# Side-chain replacements in a nanobody against a methyltransferase domain-containing protein

The target, a methyltransferase domain-containing protein from Gammaproteobacteria: MPASKANEIRTRGITILQKSHPDIRRLRREAHIPSIHGNKVWNSSFVVMDYLKRHRPPEGSRHMDIGCGWGVLAVYSAKRLGLDVTAVDADPDVFPYLDLHAERNGVTITTRRARFERLTRKQMQGVHTITGADVCFWDELTPVLFKLIRRALSAGVQQIIIADPGRAPFYALAEQCIERFDARLEERRTSKPRPASADLLIIEPPR

The starting nanobody, numbered sequentially rather than by an antibody scheme: QVQLVESGGGLVQPGRSLRLSCAASGYLSSFDVVAWYRQAPGKQRELVASIFPRKYTRYADSVKGRFTISRDNGKNTVYLQMNSLKPEDTAVYYCNVKGKDYWGQGTQVTVSS

Structure prediction before any mutation:
């Protein structure tokens, strides 16, 4: 580690293209500029990848990654965990970046444009695992994500992981989920590509 | 197995301060969310303050600006600093790990003129 090249990160068996990569720069020139989720820091995603490696969903099971951004977590889940991944984001301008990463990593990922409040219980039926990295960044998202989690659990989702660097709206969400859904909160660390940490809100209902 | 023991309650005049302690016997994970609750006579127990990993805190509206929750992991203890006490703060105060069900006897706080 350092990245295999200055414009790429190779870690956990996947390749991630950085902002300086020619293909990323081309997408930006084509006016594919994400509104909320276009950042280049994936520490929360790396922490979720490490957690899922140790707490693997059944191979081939359905996985929904909400607030997917450039698809780094979705690509890992498809490539390294063998999951059937749907990547969800409200901003369609992220999807060209996700598609590029899926292509570079040799995986197929279903994309879906949706806001969190529009993801229905029916759409989550049959989903085993839901992940969301860096998705609870404004106060208004706390109740939206709480309601989404409630719908997901009622749809039979077995594993929900929301990751965050420790922002106030996330802790407000975590408090409610611990109280209502027997969730737990864990700080997890990772060493690659650089040392980092994130907090994981984890909901794994008893079977 | 963790037991939490509350202390520091007493009788004080309005406007004064008290500091409550919640001492854990046994290991208390730095990832556990610890909260103070209170129960006044004839009322339901209510959440007063919570402390999260990375020392993030949340407060009930009725105590914001007056109460401060803090944690000393080295002493395995959580504190509630209560300033500008009012008669309506009179209650038995409990601490607990959120999502767990091991309530102790609590500590009485009485604010009376």
């Amino acid at each position: 580690m350092p990245a295999s090249k200055a414009n790429e990160i190779r870690t956990r068996g996947i390749t991630i293209l950085q902002k300086s990569h020619p293909d990323i720069r081309r997408l930006r020139r084509e006016a594919h500029i994400p509104s909320i989720h276009g950042n280049k820091v994936w520490n929360s995603s790396f922490v979720v990848m490490d957690y899922l490696k140790r707490h693997r969903p059944p191979e081939g099971s359905r996985h929904m990654d909400i607030g997917c951004g450039w698809g780094v977590l979705a690509v890992y889940s498809a490539k390294r965990l063998g999951l059937d991944v749907t990547a969800v984001d409200a901003d369609p301008d992220v999807f060209p970046y996700l598609d590029l990463h899926a292509e570079r990593n040799g995986v197929t990922i279903t994309t879906r444009r949706a806001r969190f409040e529009r993801l229905t219980r029916k759409q989550m039926q049959g989903v085993h695992t839901i992940t969301g990295a860096d998705v609870c960044f404004w106060d208004e998202l706390t109740p939206v994500l709480f309601k989404l989690i409630r719908r997901a659990l009622s749809a039979g989702v077995q594993q929900i992981i929301i990751a965050d660097p420790g922002r106030a709206p996330f802790y407000a969400l975590a408090e409610q989920c611990i109280e209502r859904f027997d969730a737990r909160l864990e700080e997890r660390r990772t060493s690659k590509p650089r040392p980092a940490s994130a907090d994981l809100l984890i909901i794994e209902p008893p079977r | 197995q963790v037991q939490l023991v509350e202390s520091g309650g007493g009788l004080v005049q309005p406007g004064r301060s008290l500091r409550l302690s919640c001492a854990a016997s046994g290991y208390l994970s730095s990832f556990d969310v610890v909260a103070w609750y209170r129960q006044a006579p004839g009322k339901q127990r209510e959440l007063v303050a919570s402390i999260f990993p990375r020392k993030y805190t949340r407060y009930a509206d009725s105590v914001k600006g007056r109460f401060t929750i803090s944690r000393d992991n080295g002493k395995n203890t959580v504190y509630l600093q209560m300033n500008s006490l009012k008669p309506e703060d009179t209650a038995v105060y409990y601490c607990n790990v959120k999502g767990k069900d091991y309530w102790g006897q609590g500590t009485q706080v009485t604010v009376s003129s």

All structures and binding effects described here were computed, and none was measured in a laboratory.

## CDR2 and the target's helix

The first round changed the nanobody's phenylalanine 52 to valine, a replacement predicted to be damaging. Phe52, in CDR2, had rested against Tyr171 and Glu175 on a target helix. The variant could not be placed reliably, perhaps because valine left a gap that the surrounding loop could not close.

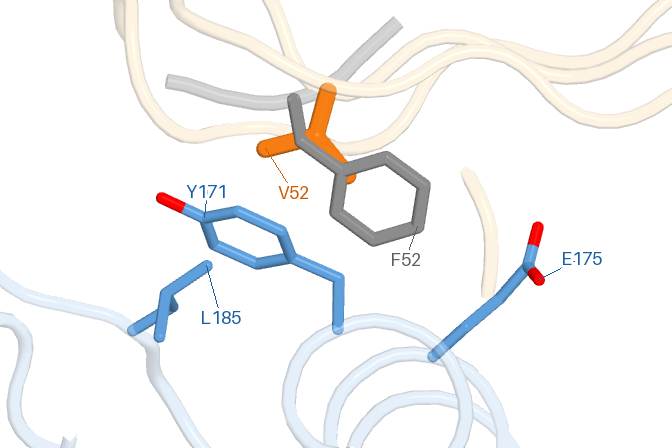
Phenylalanine 52 to valine beside target Tyr171, Glu175 and Leu185, with the old side chain gray, the new one orange and the target's residues blue. Only one of the repeated predictions is pictured each time, with dashes for its possible hydrogen bonds; the description keeps to bonds found in a majority of the models.

Round 2 took tyrosine 56 to tryptophan, also in CDR2, and was predicted to be tolerated. The larger ring covered the same target residues, Ala168 and Tyr171. Elsewhere, gains such as packing against the target's Leu185 came with losses such as the hydrogen bond from the nanobody's Ser50 to Glu175. The starting design remained the incumbent, the best so far.

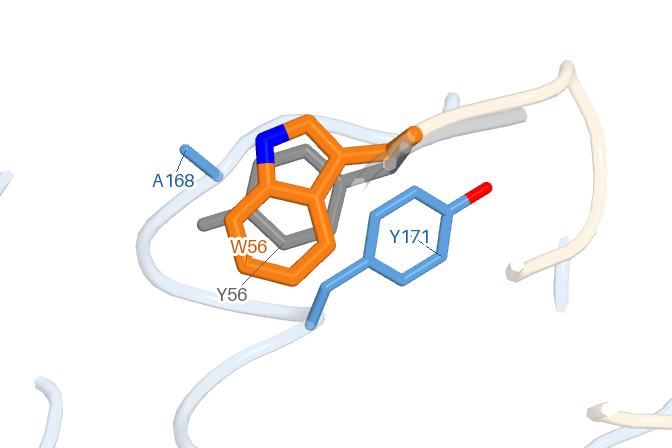
Tyrosine 56 to tryptophan beside target Ala168 and Tyr171.

Round 3 combined phenylalanine 52 to asparagine with tyrosine 56 to isoleucine, and the variant was less likely to bind, by the model. Both aromatic rings flanking the target's Tyr171 were gone, and no dependable pose emerged. Lost packing was a plausible cause, though neither replacement could be blamed individually.

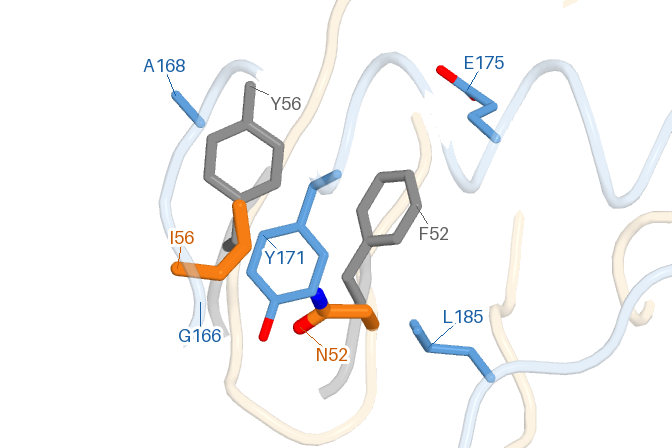
Phenylalanine 52 to asparagine and tyrosine 56 to isoleucine, overlaid on the incumbent's pose near target Ala168, Tyr171 and Glu175.

## The strand and the acidic side chains

In round 4, phenylalanine 31 to methionine in CDR1 and proline 53 to histidine in CDR2 were together predicted to be damaging. Phe31 had lain along Glu186 and Glu187 on a target strand. Pro53 had touched the target's Leu185 and made a backbone hydrogen bond with Tyr171. The variant's position was uncertain, possibly because histidine crowded the space between helix and strand.

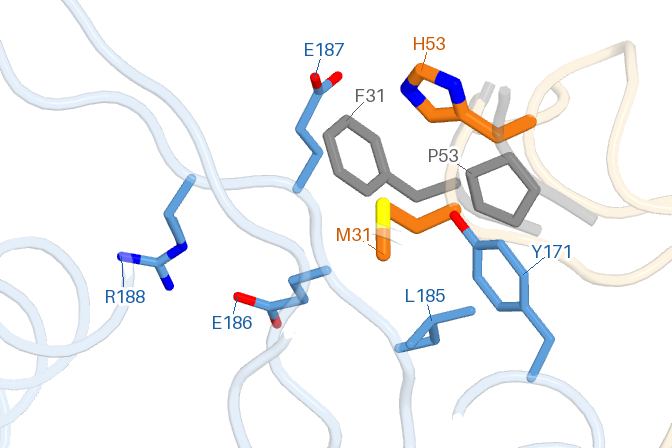
Phenylalanine 31 to methionine and proline 53 to histidine, overlaid on the incumbent's pose near target Tyr171, Leu185, Glu186 and Glu187.

Changing glycine 99 to phenylalanine in CDR3 made the round 5 variant less likely to bind, by the model. Gly99 had only grazed the target's Ile178. A ring might have extended that contact, but no convincing complex formed, suggesting that the loop needed glycine's small size or flexibility.

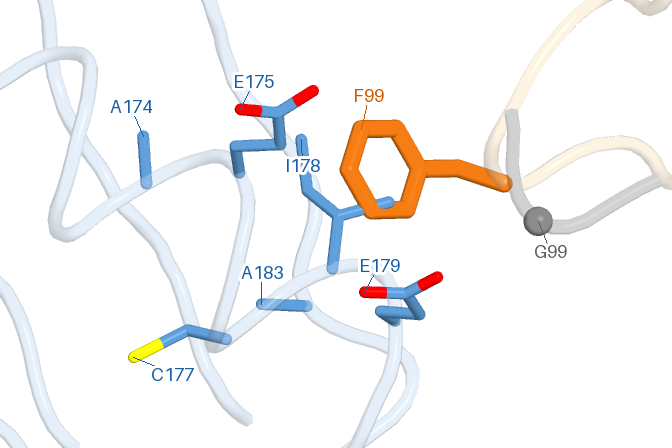
Glycine 99 to phenylalanine, overlaid on the incumbent's pose near target Glu175, Ile178 and Glu179.

Round 6 paired arginine 54 to valine with tyrosine 56 to serine, both in CDR2, and the prediction was that this was damaging. Arg54 had formed salt bridges with the target's Glu187 and Asp199 and a hydrogen bond with Ser197. Valine could supply neither interaction, and serine offered little cover for Ala168 and Tyr171. Either loss might have explained the unsettled pose.

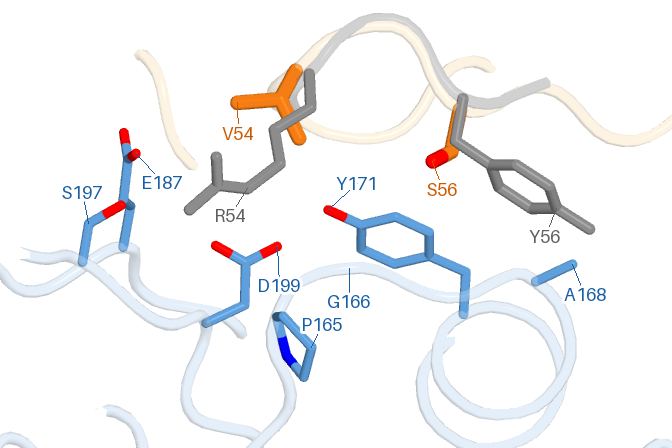
Arginine 54 to valine and tyrosine 56 to serine, overlaid on the incumbent's pose near target Ala168, Tyr171, Glu187 and Asp199.

With proline 53 to glycine and lysine 98 to isoleucine, round 7 gave a nanobody less likely to bind, by the model. Lys98, in CDR3, had leaned on the target's Ile178 and formed salt bridges with Glu175 and Glu179. The variant had no trustworthy placement. Removing a positive charge from this acidic patch was a likely reason, although Pro53's contacts were at stake too.

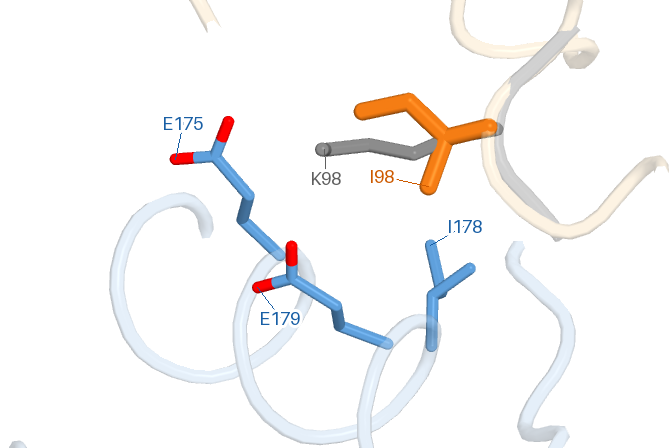
Lysine 98 to isoleucine, overlaid on the incumbent's pose near target Glu175, Ile178 and Glu179.

## CDR1 and the flanks of Tyr171

Round 8, tyrosine 56 to glycine alone, was predicted to be damaging. With no side chain left to cover the target's Ala168 and Tyr171, the pose became doubtful. Since tryptophan had been tolerated here, the position appeared to need a broad surface more than tyrosine's hydroxyl.

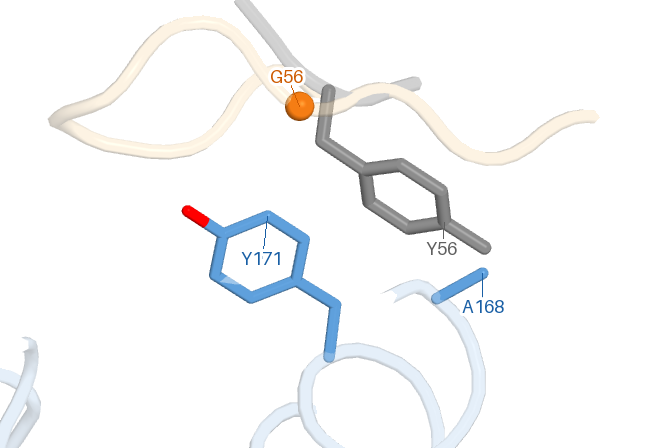
Tyrosine 56 to glycine beside target Ala168 and Tyr171.

Round 9 brought together phenylalanine 31 to methionine and tyrosine 56 to tryptophan, a pair predicted to be advantageous. Met31 kept the contacts with the target's Glu186 and Glu187 and also reached Leu185 and Asp199, while Trp56 stayed on Ala168 and Tyr171. The nanobody's Arg54 exchanged its hydrogen bond with Ser197 for one with Tyr171.

Tryptophan alone had made little difference, which pointed to methionine, whose flexible chain may have followed the strand better than a rigid ring. It was never tried without a partner, however. Both replacements entered the new incumbent.

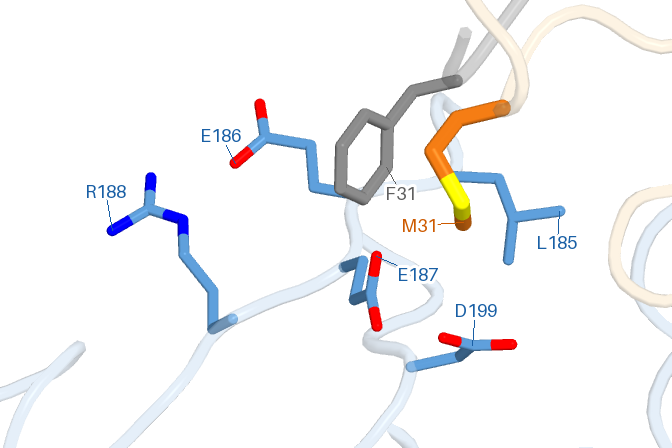
Phenylalanine 31 to methionine beside target Leu185, Glu186, Glu187 and Asp199.

Methionine 31 to asparagine and proline 53 to isoleucine, in round 10, left the design less likely to bind, by the model, and without a clear pose. Short, polar asparagine probably could not match methionine's reach along the strand. Branched isoleucine may also have fitted poorly where proline had met the target's Tyr171 and Leu185.

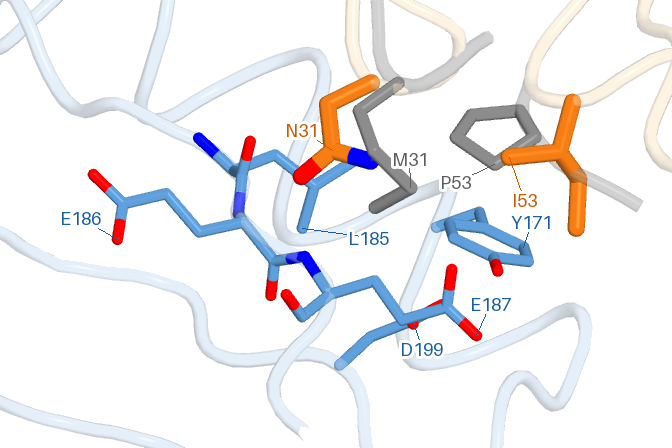
Methionine 31 to asparagine and proline 53 to isoleucine, overlaid on the incumbent's pose near target Tyr171, Leu185, Glu187 and Asp199.

## CDR2 between helix and strand

Round 11 joined phenylalanine 52 to valine with proline 53 to glycine, and the result was more likely to bind, by the model. Val52 touched the target's Tyr171 but no longer Glu175, which the nanobody's Val33 now contacted. Gly53 made no lasting contact. Arg54 gave up its salt bridges and hydrogen bond, while neighboring Lys55 settled against Tyr171 and paired with Glu187.

Each replacement had appeared earlier in a variant predicted to be damaging. Here, glycine's flexibility may have let the loop rearrange around the smaller valine, although Met31 and Trp56 had also changed the setting. The pair was carried forward.

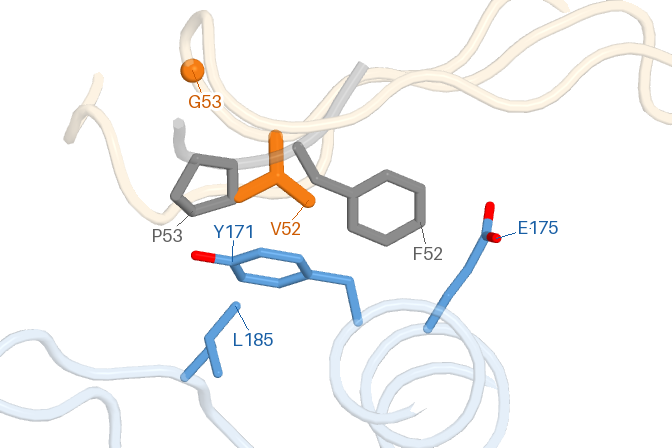
Phenylalanine 52 to valine and proline 53 to glycine beside target Tyr171, Glu175 and Leu185.

Round 12 changed serine 50 to tyrosine and lysine 55 to isoleucine, which was predicted to be severely damaging. In the incumbent, Ser50 hydrogen-bonded to the target's Glu175, and Lys55 lay against Tyr171 while forming salt bridges with Glu187 and Asp199. The variant found no credible position. Crowding by tyrosine, loss of the charge, or both could have been responsible.

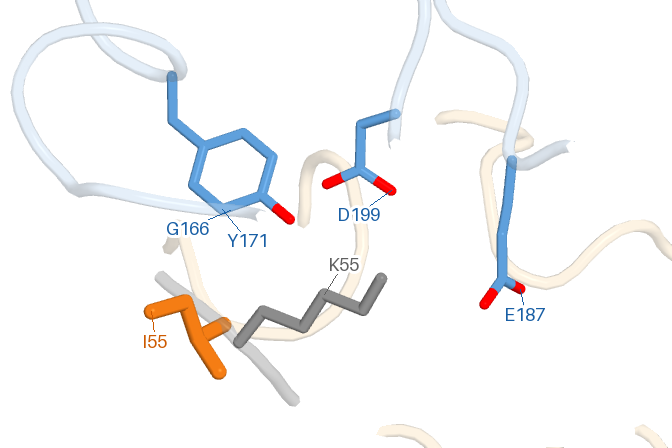
Lysine 55 to isoleucine beside target Tyr171, Glu187 and Asp199.

The round 13 replacement, arginine 54 to glutamate, was predicted to be advantageous. By now Arg54 had no persistent contact with the target, and glutamate made none either, so the contacts did not explain the gain. Glu54 joined the incumbent.

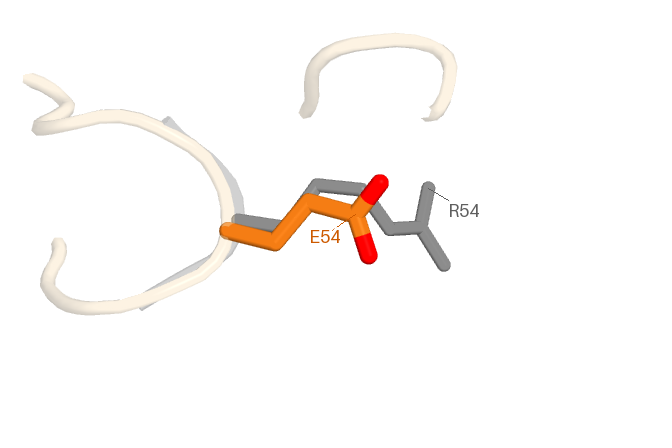
Arginine 54 to glutamate, with no target residue close enough to be drawn.

## Around Glu175 and Ala172

Round 14 tried valine 33 to proline in CDR1 with valine 52 to isoleucine, and the combination was predicted to be tolerated. Pro33 touched the target's Ile178 instead of Glu175, while the longer Ile52 kept Tyr171 and added Leu185. These modest nonpolar exchanges shifted the packing without a clear benefit, and the incumbent stood.

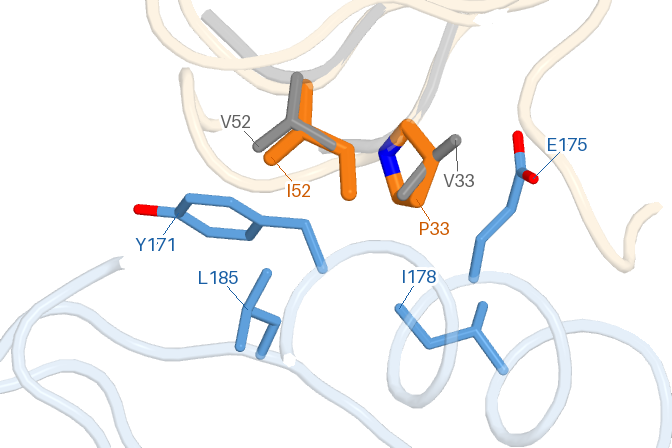
Valine 33 to proline and valine 52 to isoleucine beside target Tyr171, Glu175, Ile178 and Leu185.

Valine 33 to arginine made the round 15 variant far less likely to bind, by the model. Val33 had sat against the target's Glu175, so a positive charge might have seemed suitable, yet no reliable pose remained. The nanobody's Ser50, Arg58 and Lys98 already engaged that glutamate, probably leaving little room for a long side chain.

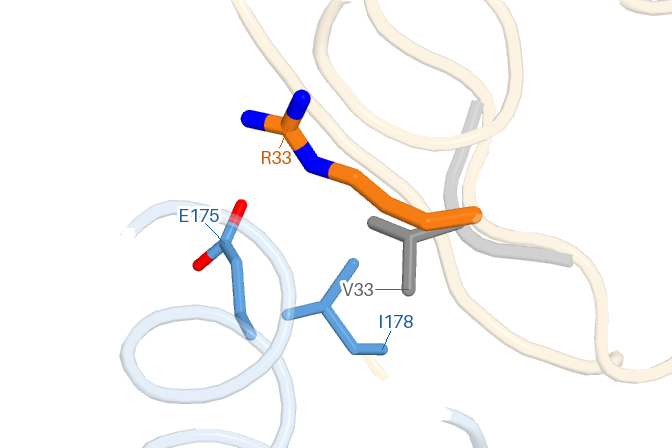
Valine 33 to arginine, overlaid on the incumbent's pose near target Glu175 and Ile178.

In round 16, tryptophan 56 to isoleucine was predicted to be strongly damaging. Trp56 had come to span the target's Ala168, Tyr171, Ala172 and Glu175, and without it the placement was uncertain. Isoleucine is hydrophobic too, so the site seemed to require the breadth of an aromatic ring.

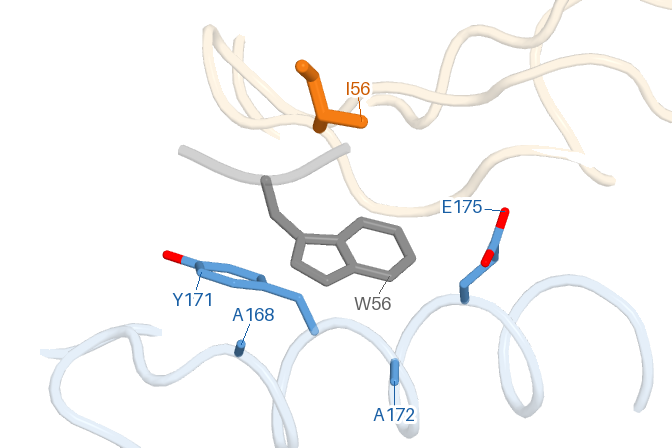
Tryptophan 56 to isoleucine, overlaid on the incumbent's pose near target Ala168, Tyr171, Ala172 and Glu175.

## The interface as a whole

The best design overall came from round 13 and carried Met31, Val52, Gly53, Glu54 and Trp56. It was far more likely to bind than the starting nanobody, by the model, although confidence in its interface was only moderate.

Its sequence: QVQLVESGGGLVQPGRSLRLSCAASGYLSSMDVVAWYRQAPGKQRELVASIVGEKWTRYADSVKGRFTISRDNGKNTVYLQMNSLKPEDTAVYYCNVKGKDYWGQGTQVTVSS

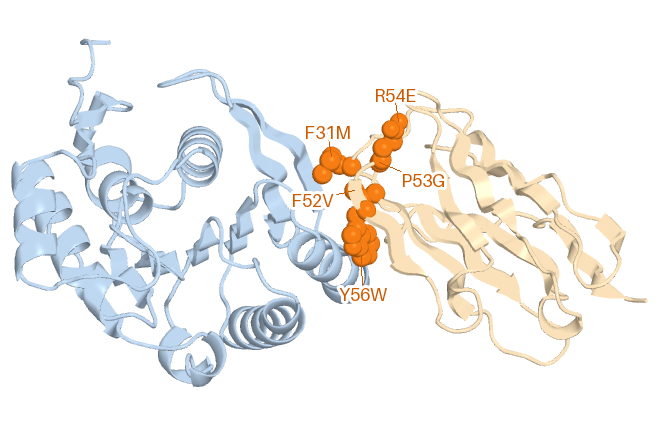
The final complex, with the target pale blue, the nanobody pale orange and the side chains that differ from the start as orange spheres.

Against this target, the predictions favored a large aromatic side chain at nanobody position 56, over the helix around Ala168 and Tyr171, and a flexible nonpolar one at 31, along the strand from Leu185 to Glu187. They favored keeping positive charges at the target's acidic sites: Lys55 by Asp199, Arg58 by Glu175, and Lys98 by Glu175 and Glu179, with Ser50 adding a hydrogen bond to Glu175. Compact nonpolar residues suited positions 33 and 52, with valine at 52 favored only alongside Gly53. Glutamate was preferred at 54 once that position had left the interface.

The predictions argued against non-aromatic residues at 56, arginine at 33 and phenylalanine at 99. Less certainly, because these came only in paired replacements, they also discouraged bulk at 50 or 53, asparagine at 31 or 52, and removing the lysines at 55 and 98.